The target is the bacterial CRISPR-associated exonuclease Cas4.

Target sequence: MIFTVSDIKQFLYCPRIIYFTYVMPVDKKPTFKMEFGKDEHLRAEGLEERRKLKIYGLEEGKRHFRLYLKSDRLGLSGILDMLIISDGQYYPVDFKDSTRPPGANHRYQLTAYSLLVEEKFGKPVRRGFIHLIPVKRTYAVDITQSMRDYAKKIITRMARIVEGEIMPSANRSRSRCRDCEFRIWCGDV

Starting minibinder sequence: QRLGDMSLEELAALAERFDELSDEELIAVMYYIQRRRNYGGASFRENRLFNRFFRRMARILERRQQ

In silico complex, binder last:
């Protein structure tokens, strides 16, 4: 089973989202069209191409955008927003469309991209960045061994949910359930 | 084709042509879908469809890179 990096974010929000995505396909008719704000992510990428590397604490480097990464060994795939290669070091960058500082889910998403970059390029990833587009603020994230181990544990847990076909426990924070689309199928409504 | 405002119907029509897209075009659509899932408030049905389309395009890319 190959999960996406997006699945890690969803799992950290609530493990039951993985269950409803892969195990119990709810097919009740959502009538809402997909709506996306005007080209915000494309606009952000264009702005990033002109932005100086100084905001990442780097003097020089090459930037690669929208890098597709997959690992059968990790059971993971995704498209990395940007990779900076500077002085032999590999820096994954995740662009966020949010004004809030990055939380654990964002940091483990970046860690997952770091694992994929390491496998593709055969080089360690020691640091990555999360850049908040609306407020133009960048957070450095050190990619520690404990973060790597936990990201791999998340992938294993997602695989167990899908293989076992058993609804997992919900996230401990119930405040997230108020706006959760899965609320009517979850039974915690 | 404009990615920023694609309806499910338009995405489904594009899906019939995934094999005709260049690698760059495939990655652009895959990236748009990924961002939509992460930040765009997609419904459950949309998320399932997005996941299916992402996997199909990923398989096409991988076959081309062999």
């Amino acid at each position: 089973m190959i999960f996406t990096v997006s699945d890690i974010k969803q799992f950290l929000y609530c493990p039951r989202i993985i269950y409803f995505t892969y195990v119990m396909p709810v097919d009740k008719k959502p009538t809402f069209k997909m709506e996306f704000g005007k080209d915000e992510h494309l606009r952000a990428e264009g702005l990033e191409e002109r932005r100086k590397l100084k905001i990442y604490g780097l003097e020089e480097g090459k930037r690669h955008f929208r890098l597709y990464l997959k690992s059968d060994r990790l059971g993971l795939s995704g498209i990395l927003d940007m990779l900076i290669i500077s002085d032999g070091q590999y820096y994954p960058v995740d662009f966020k469309d949010s004004t809030r500082p990055p939380g654990a889910n964002h940091r483990y998403q970046l860690t997952a991209y770091s694992l994929l970059v390491e496998e593709k390029f055969g080089k360690p990833v020691r640091r990555g960045f999360i850049h908040l587009i609306p407020v133009k603020r960048t957070y450095a994230v050190d990619i520690t061994q404990s973060m790597r181990d936990y990201a791999k544990k998340i992938i294993t847990r997602m695989a167990r949910i899908v293989e076992g076909e058993i609804m997992p426990s919900a996230n401990r924070s119930r405040s997230r359930c108020r706006d959760c689309e899965f609320r009517i199928w979850c039974g915690d409504v | 084709q404009r990615l920023g405002d694609m309806s499910l119907e338009e995405l489904a029509a594009l899906a019939e042509r995934f094999d005709e897209l260049s690698d760059e075009e495939l990655i652009a659509v895959m990236y748009y879908i990924q961002r939509r899932r992460n930040y765009g408030g997609a419904s459950f049905r949309e998320n399932r469809l997005f996941n299916r389309f992402f996997r199909r395009m990923a398989r096409i890319l991988e076959r081309r890179q062999q």

All structures and binding effects described here come from a prediction model, not from laboratory experiments.

The first variant, Tyr39Arg in the binder's second helix, ranks about level with the starting design. The tyrosine lies against target Lys96 and Asp97, whereas arginine only grazes Asp97 and forms no salt bridge with it. The ring's packing appears dispensable, and the starting design is kept.

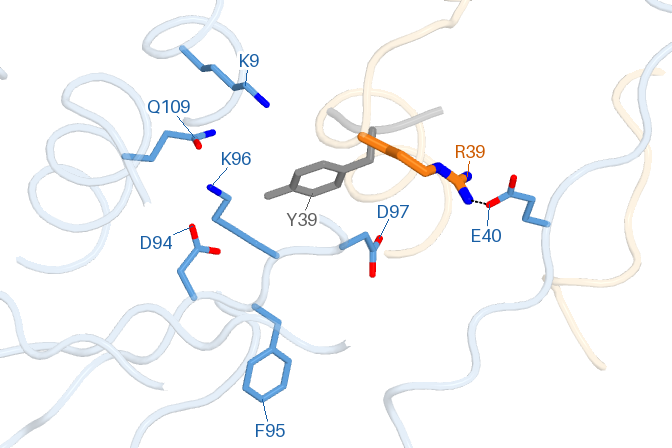
Tyr39Arg near target Phe95, Lys96 and Asp97, with the old side chain in gray, the new one in orange and target residues in blue. These views use one predicted model apiece and draw its polar contacts as dashes; the text counts only contacts that most of the models share.

Arg36Ser, in the same helix, is predicted to diminish binding. Arginine rests on target Phe36, while the short serine meets target Phe32 instead. The binder shifts, and its Phe44 loses a backbone hydrogen bond to target Glu181. A longer side chain may help hold the helix in position.

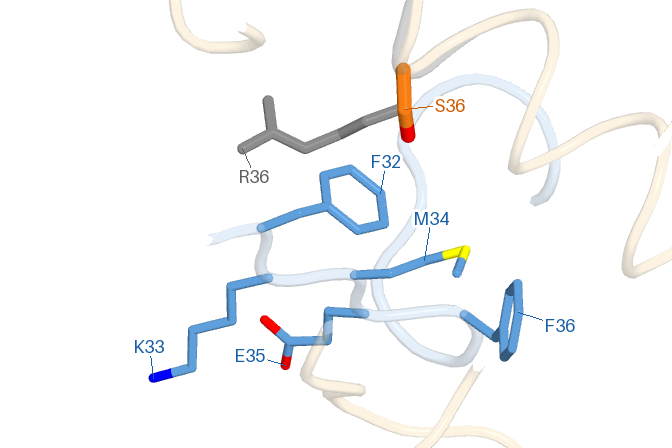
Arg36Ser beside target Phe32, Met34 and Phe36.

With Phe54Trp, in the third helix, the design is expected to be a stronger binder. Phenylalanine contacts target Thr4 and Ile79. Tryptophan keeps both, extends over target Ser77 and Gly78, and hydrogen bonds to Ser77. The larger ring probably covers this surface more fully, and it brings an NH donor that phenylalanine lacks. This variant becomes the best design so far.

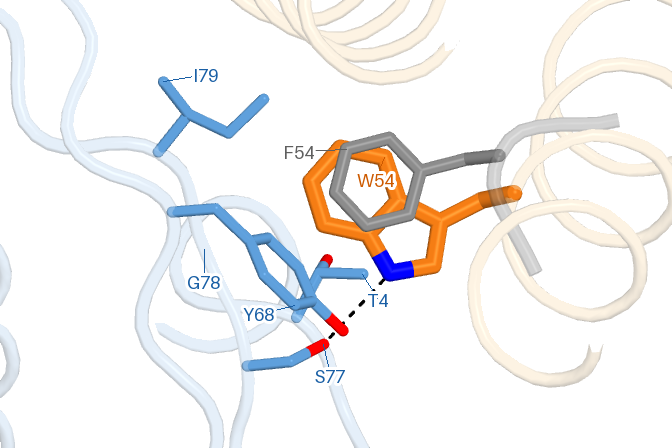
Phe54Trp among target Thr4, Ser77, Gly78 and Ile79.

Leu49Ile leaves predicted binding essentially unchanged. This third-helix leucine only brushes target Phe32, and isoleucine has no lasting contact with the target. There seems to be little to lose here, and leucine stays.

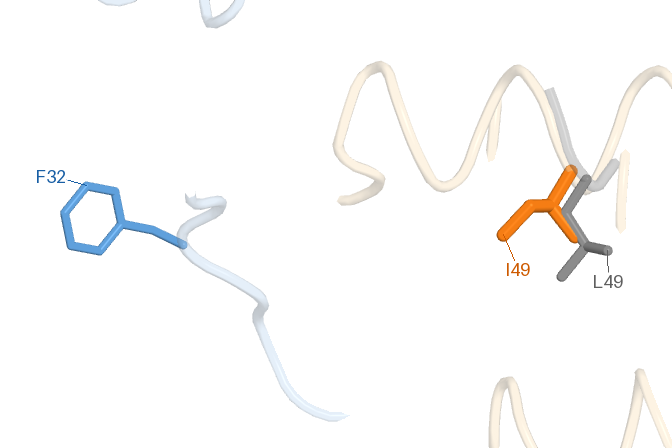
Leu49Ile near target Phe32.

The calculation tolerates Arg36Gln, with no gain over the best design so far. Arginine now lies against target Met34 and Phe36, and glutamine retains the Phe36 contact. Taken with the serine variant, this suggests that reaching the aromatic ring matters more than carrying a positive charge. The substitution is not kept.

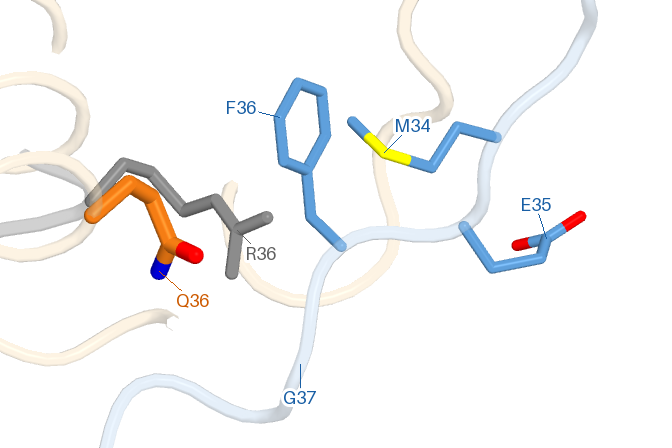
Arg36Gln beside target Met34 and Phe36.

Gln34Asn, in the second helix, is predicted to be severely damaging. Glutamine sits against target Ile79 and hydrogen bonds to both its backbone and target Tyr113. Asparagine gives up all of this and bonds to target Ser6 instead. The amide is the same, but with one methylene fewer it apparently cannot reach its original partners.

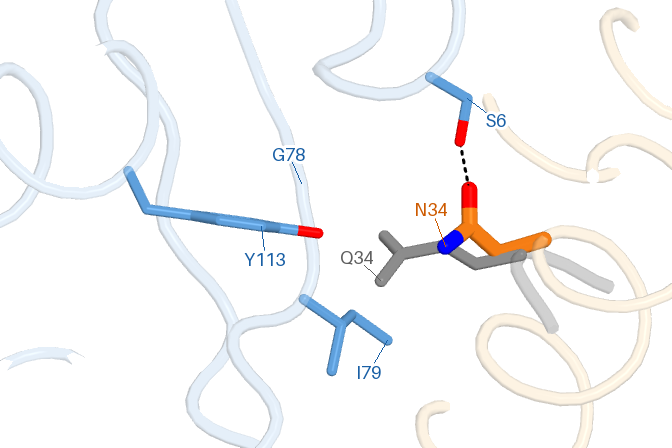
Gln34Asn among target Ser6, Ile79 and Tyr113.

Leu61Gln ranks lower than the best design so far. Both side chains touch target Tyr68 from near the end of the third helix, so the partner is unchanged. The likely difference is chemical: leucine covers an aromatic ring with hydrocarbon, whereas a polar amide must shed water there without gaining a hydrogen bond to the target.

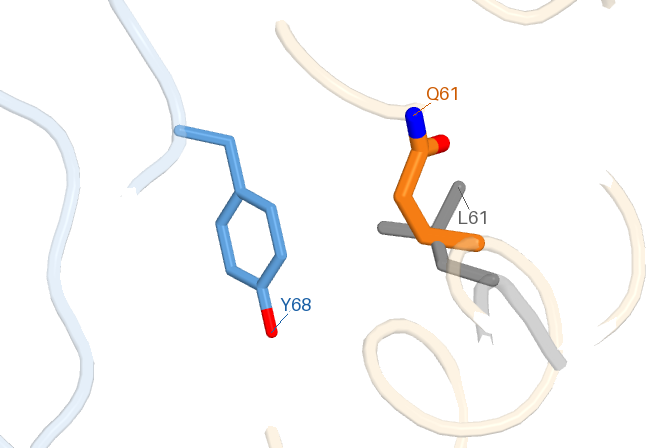
Leu61Gln against target Tyr68.

In the first helix, Leu8Val makes no appreciable difference to predicted binding. Leucine touches target Phe32, Met34 and Phe36, and the smaller valine still reaches Phe32 and Met34. Partial coverage of this hydrophobic patch seems sufficient, but the variant is not carried forward.

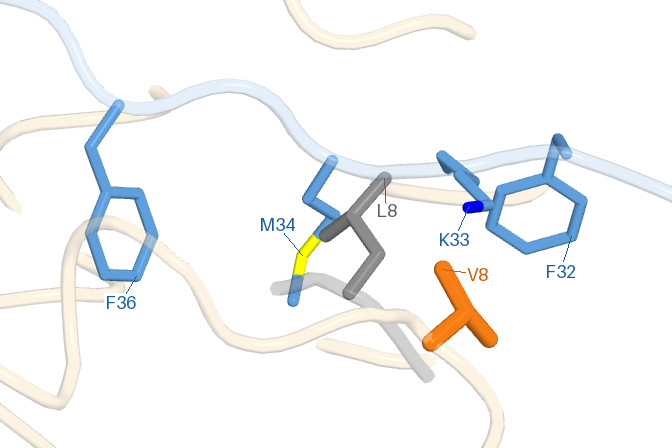
Leu8Val beside target Phe32, Met34 and Phe36.

Ala58Thr is neither favored nor disfavored by the calculation. The third-helix alanine makes only glancing contact with target Tyr68, while threonine leans on target Lys70. Binder Leu11 and Tyr32 meanwhile lose touch with target Phe36, which may offset the new contact. Alanine is retained.

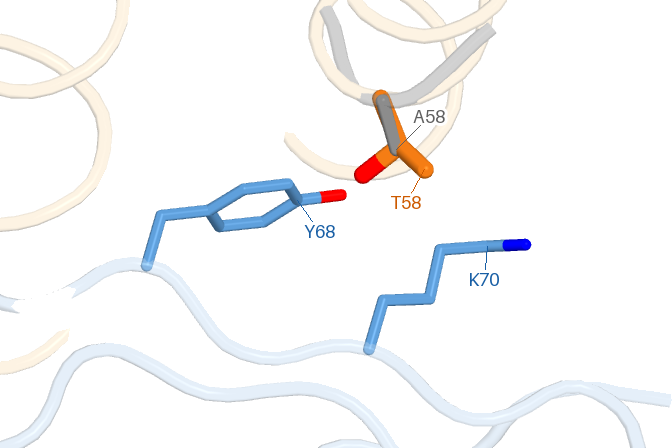
Ala58Thr near target Tyr68 and Lys70.

Asn51Ile, also in the third helix, is predicted to boost binding. Both residues lie against target Tyr22, but a nonpolar side chain plausibly suits that ring better, echoing the result at position 61. Elsewhere, binder Arg37 gains a hydrogen bond to target Gln10 and binder Phe44 settles against target Ile17, and these may contribute. The best design so far now carries Ile51 together with Trp54.

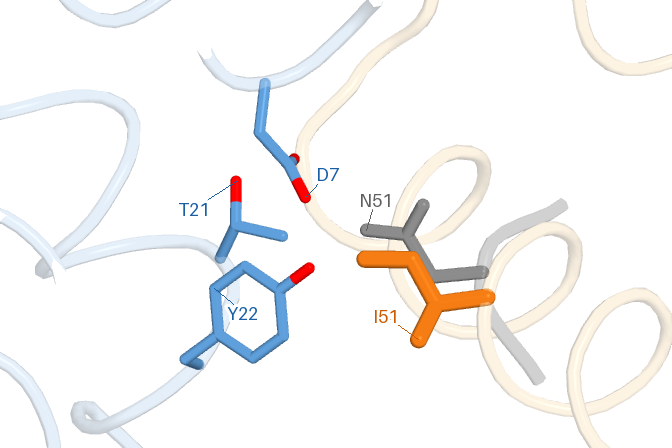
Asn51Ile beside target Thr21 and Tyr22.

One helical turn along, Arg55Tyr is expected to give a weaker binder. Arginine only skims target Met1, Ile2 and Tyr22, whereas tyrosine lies against Ile2 and hydrogen bonds to its backbone. These local gains do not explain the decline. The loss of the hydrogen bond between binder Arg37 and target Gln10 may play a part.

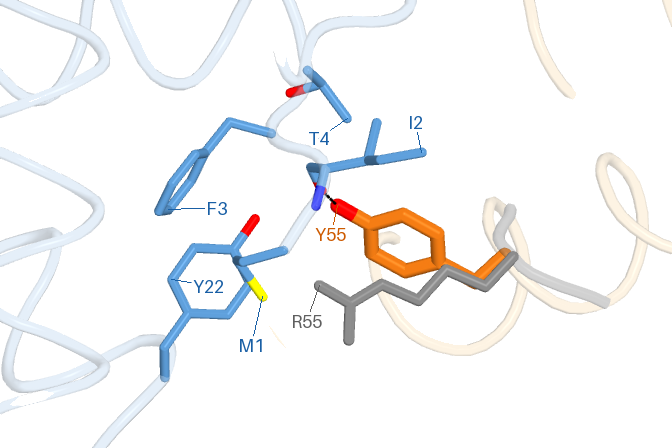
Arg55Tyr near target Met1, Ile2 and Tyr22.

Arg37Ser is disfavored by the calculation. From the second helix, arginine forms a salt bridge with target Asp7, hydrogen bonds to target Thr4 and Gln10, and rests on target Ser6. Serine keeps only faint contact with Ser6 and Gln10. This polar site appears to want a long, positively charged donor, although the variant cannot separate charge from length.

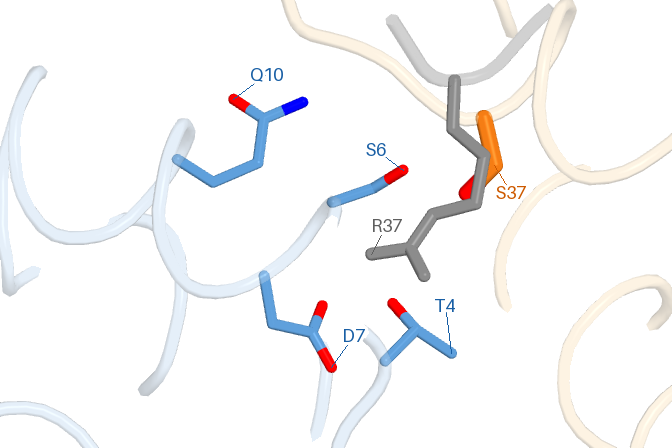
Arg37Ser among target Thr4, Ser6, Asp7 and Gln10.

Tyr39Arg, now made with Trp54 and Ile51 present, ranks alongside the best design so far. Here tyrosine contacts target His41 and Lys96 and hydrogen bonds to the backbone of target Phe95, while arginine finds no stable partner. A new salt bridge from binder Arg35 to target Asp97 may compensate. Tyrosine stays.

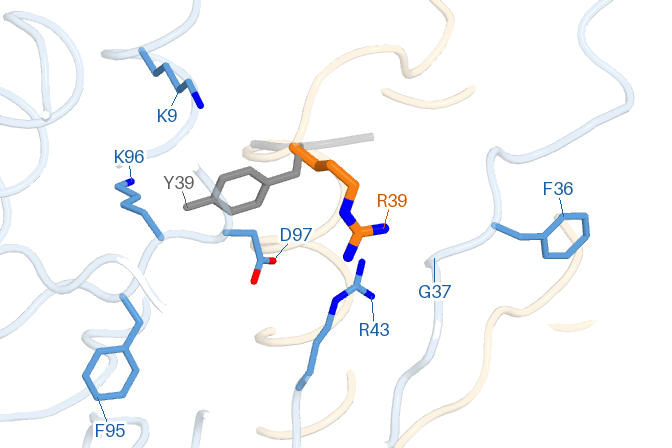
Tyr39Arg near target Phe95, Lys96 and Asp97.

The calculation strongly disfavors Met30Phe, in the second helix. Methionine lies against target Tyr68, but phenylalanine loses that contact and scarcely reaches target Ile79. The bond from binder Arg37 to target Gln10 also disappears. Both side chains are hydrophobic, so shape is the likely problem: a rigid ring may not fit where a flexible chain does.

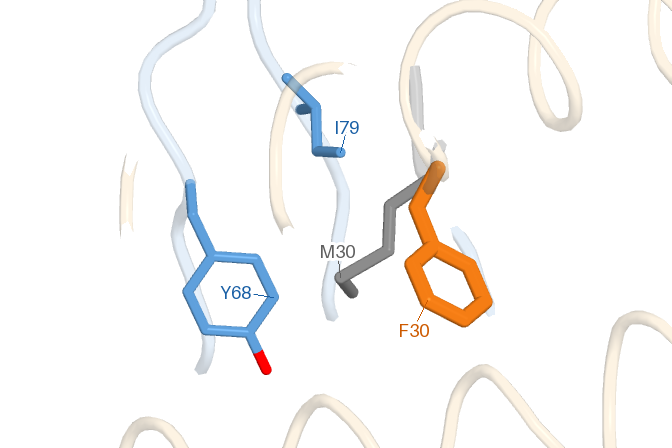
Met30Phe near target Tyr68 and Ile79.

When Leu49Ile is made in the current design, the prediction holds steady. Leucine now sits properly against target Phe32, and isoleucine again makes no persistent contact. Even this fuller contact seems to contribute little, and the substitution is not kept.

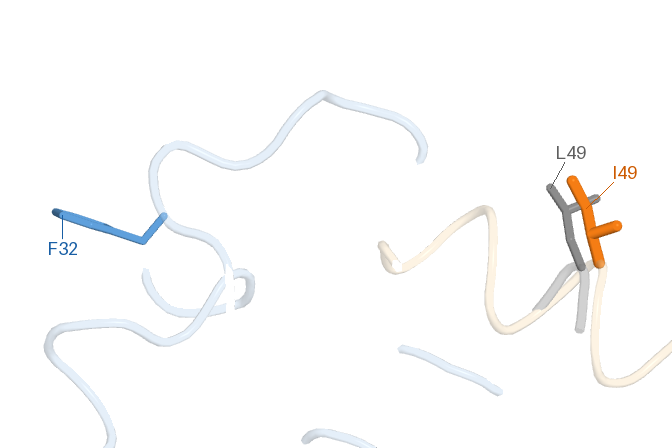
Leu49Ile beside target Phe32.

Arg2Asp is predicted to be neutral. Neither residue makes steady contact with the target from this loop at the binder's N-terminus, which probably explains why reversing the charge matters so little. Arginine remains.

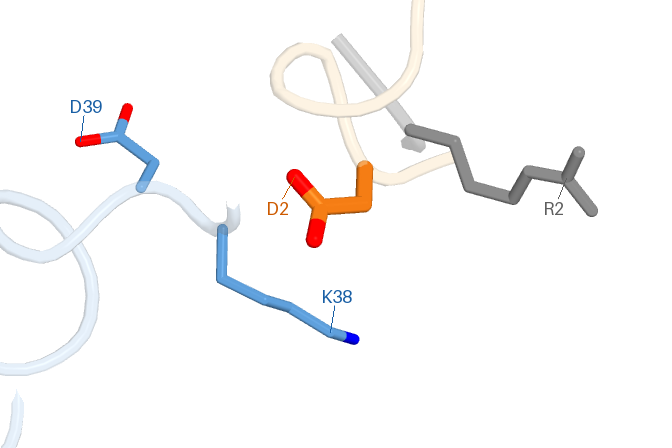
Arg2Asp with target Lys38 and Asp39.

The Gln34Met variant is expected to be a weaker binder than the best design so far. Methionine has the length to keep contact with target Ile79, but it loses the hydrogen bonds to that residue's backbone and to target Tyr113, and the binder shifts. Asparagine offers the amide without the reach, and methionine the reach without the amide, so the site seems to need both.

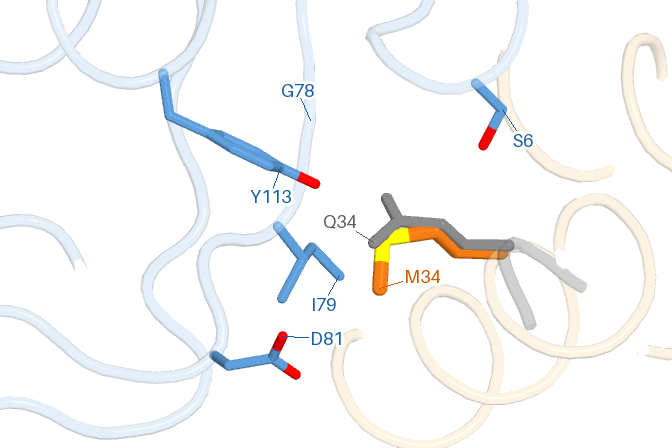
Gln34Met near target Ile79 and Tyr113.

Arg48His, in the third helix, ranks no higher or lower to any clear degree. Arginine hydrogen bonds to the backbone of target Phe20 and contacts target Thr21 and Val26. Histidine rests on target Pro25 and Asp27 instead. One set of contacts apparently substitutes for the other, and arginine is kept.

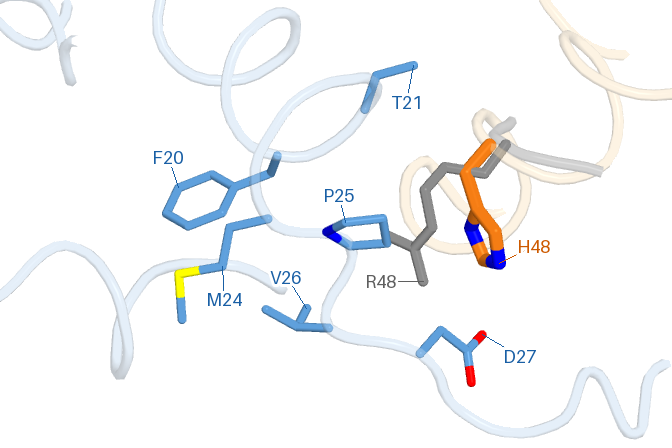
Arg48His beside target Phe20, Thr21, Pro25, Val26 and Asp27.

The best design overall carries Phe54Trp and Asn51Ile. It ranks far higher than the starting design, and its interface is predicted with confidence.

Final sequence: QRLGDMSLEELAALAERFDELSDEELIAVMYYIQRRRNYGGASFRENRLFIRFWRRMARILERRQQ

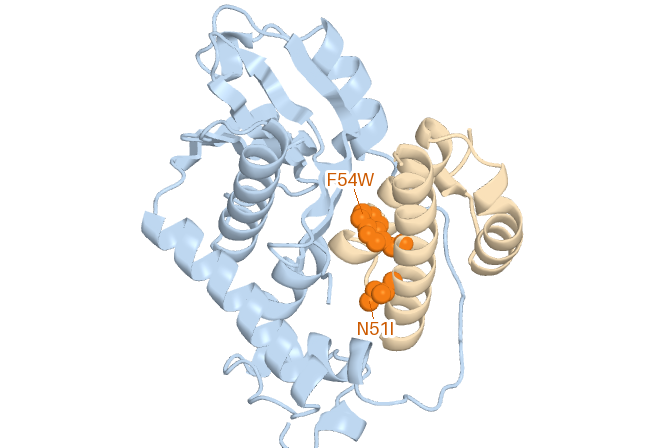
The final complex, with the target in pale blue, the binder in pale orange and the side chains that differ from the start as orange spheres.

The predictions favor a binder whose second helix makes precise polar contacts: glutamine at position 34 for the backbone of target Ile79 and for Tyr113, and arginine at 37 for target Asp7, Thr4 and Gln10. They also favor well-fitted packing, with tryptophan at 54 across target Ser77 to Ile79, isoleucine at 51 on target Tyr22, and methionine at 30 and leucine at 61 on target Tyr68. Position 36 appears to need enough length to reach toward target Phe36. Binder Tyr31, Asn38 and Phe44 also sit in the modelled interface, but their importance is untested.

Positions 2, 8, 39, 48, 49 and 58 accept the substitutions tried without predicted benefit. The calculation argues against shortening residue 34 or removing its amide, trimming 36 or 37 to serine, and placing phenylalanine at 30, glutamine at 61 or tyrosine at 55.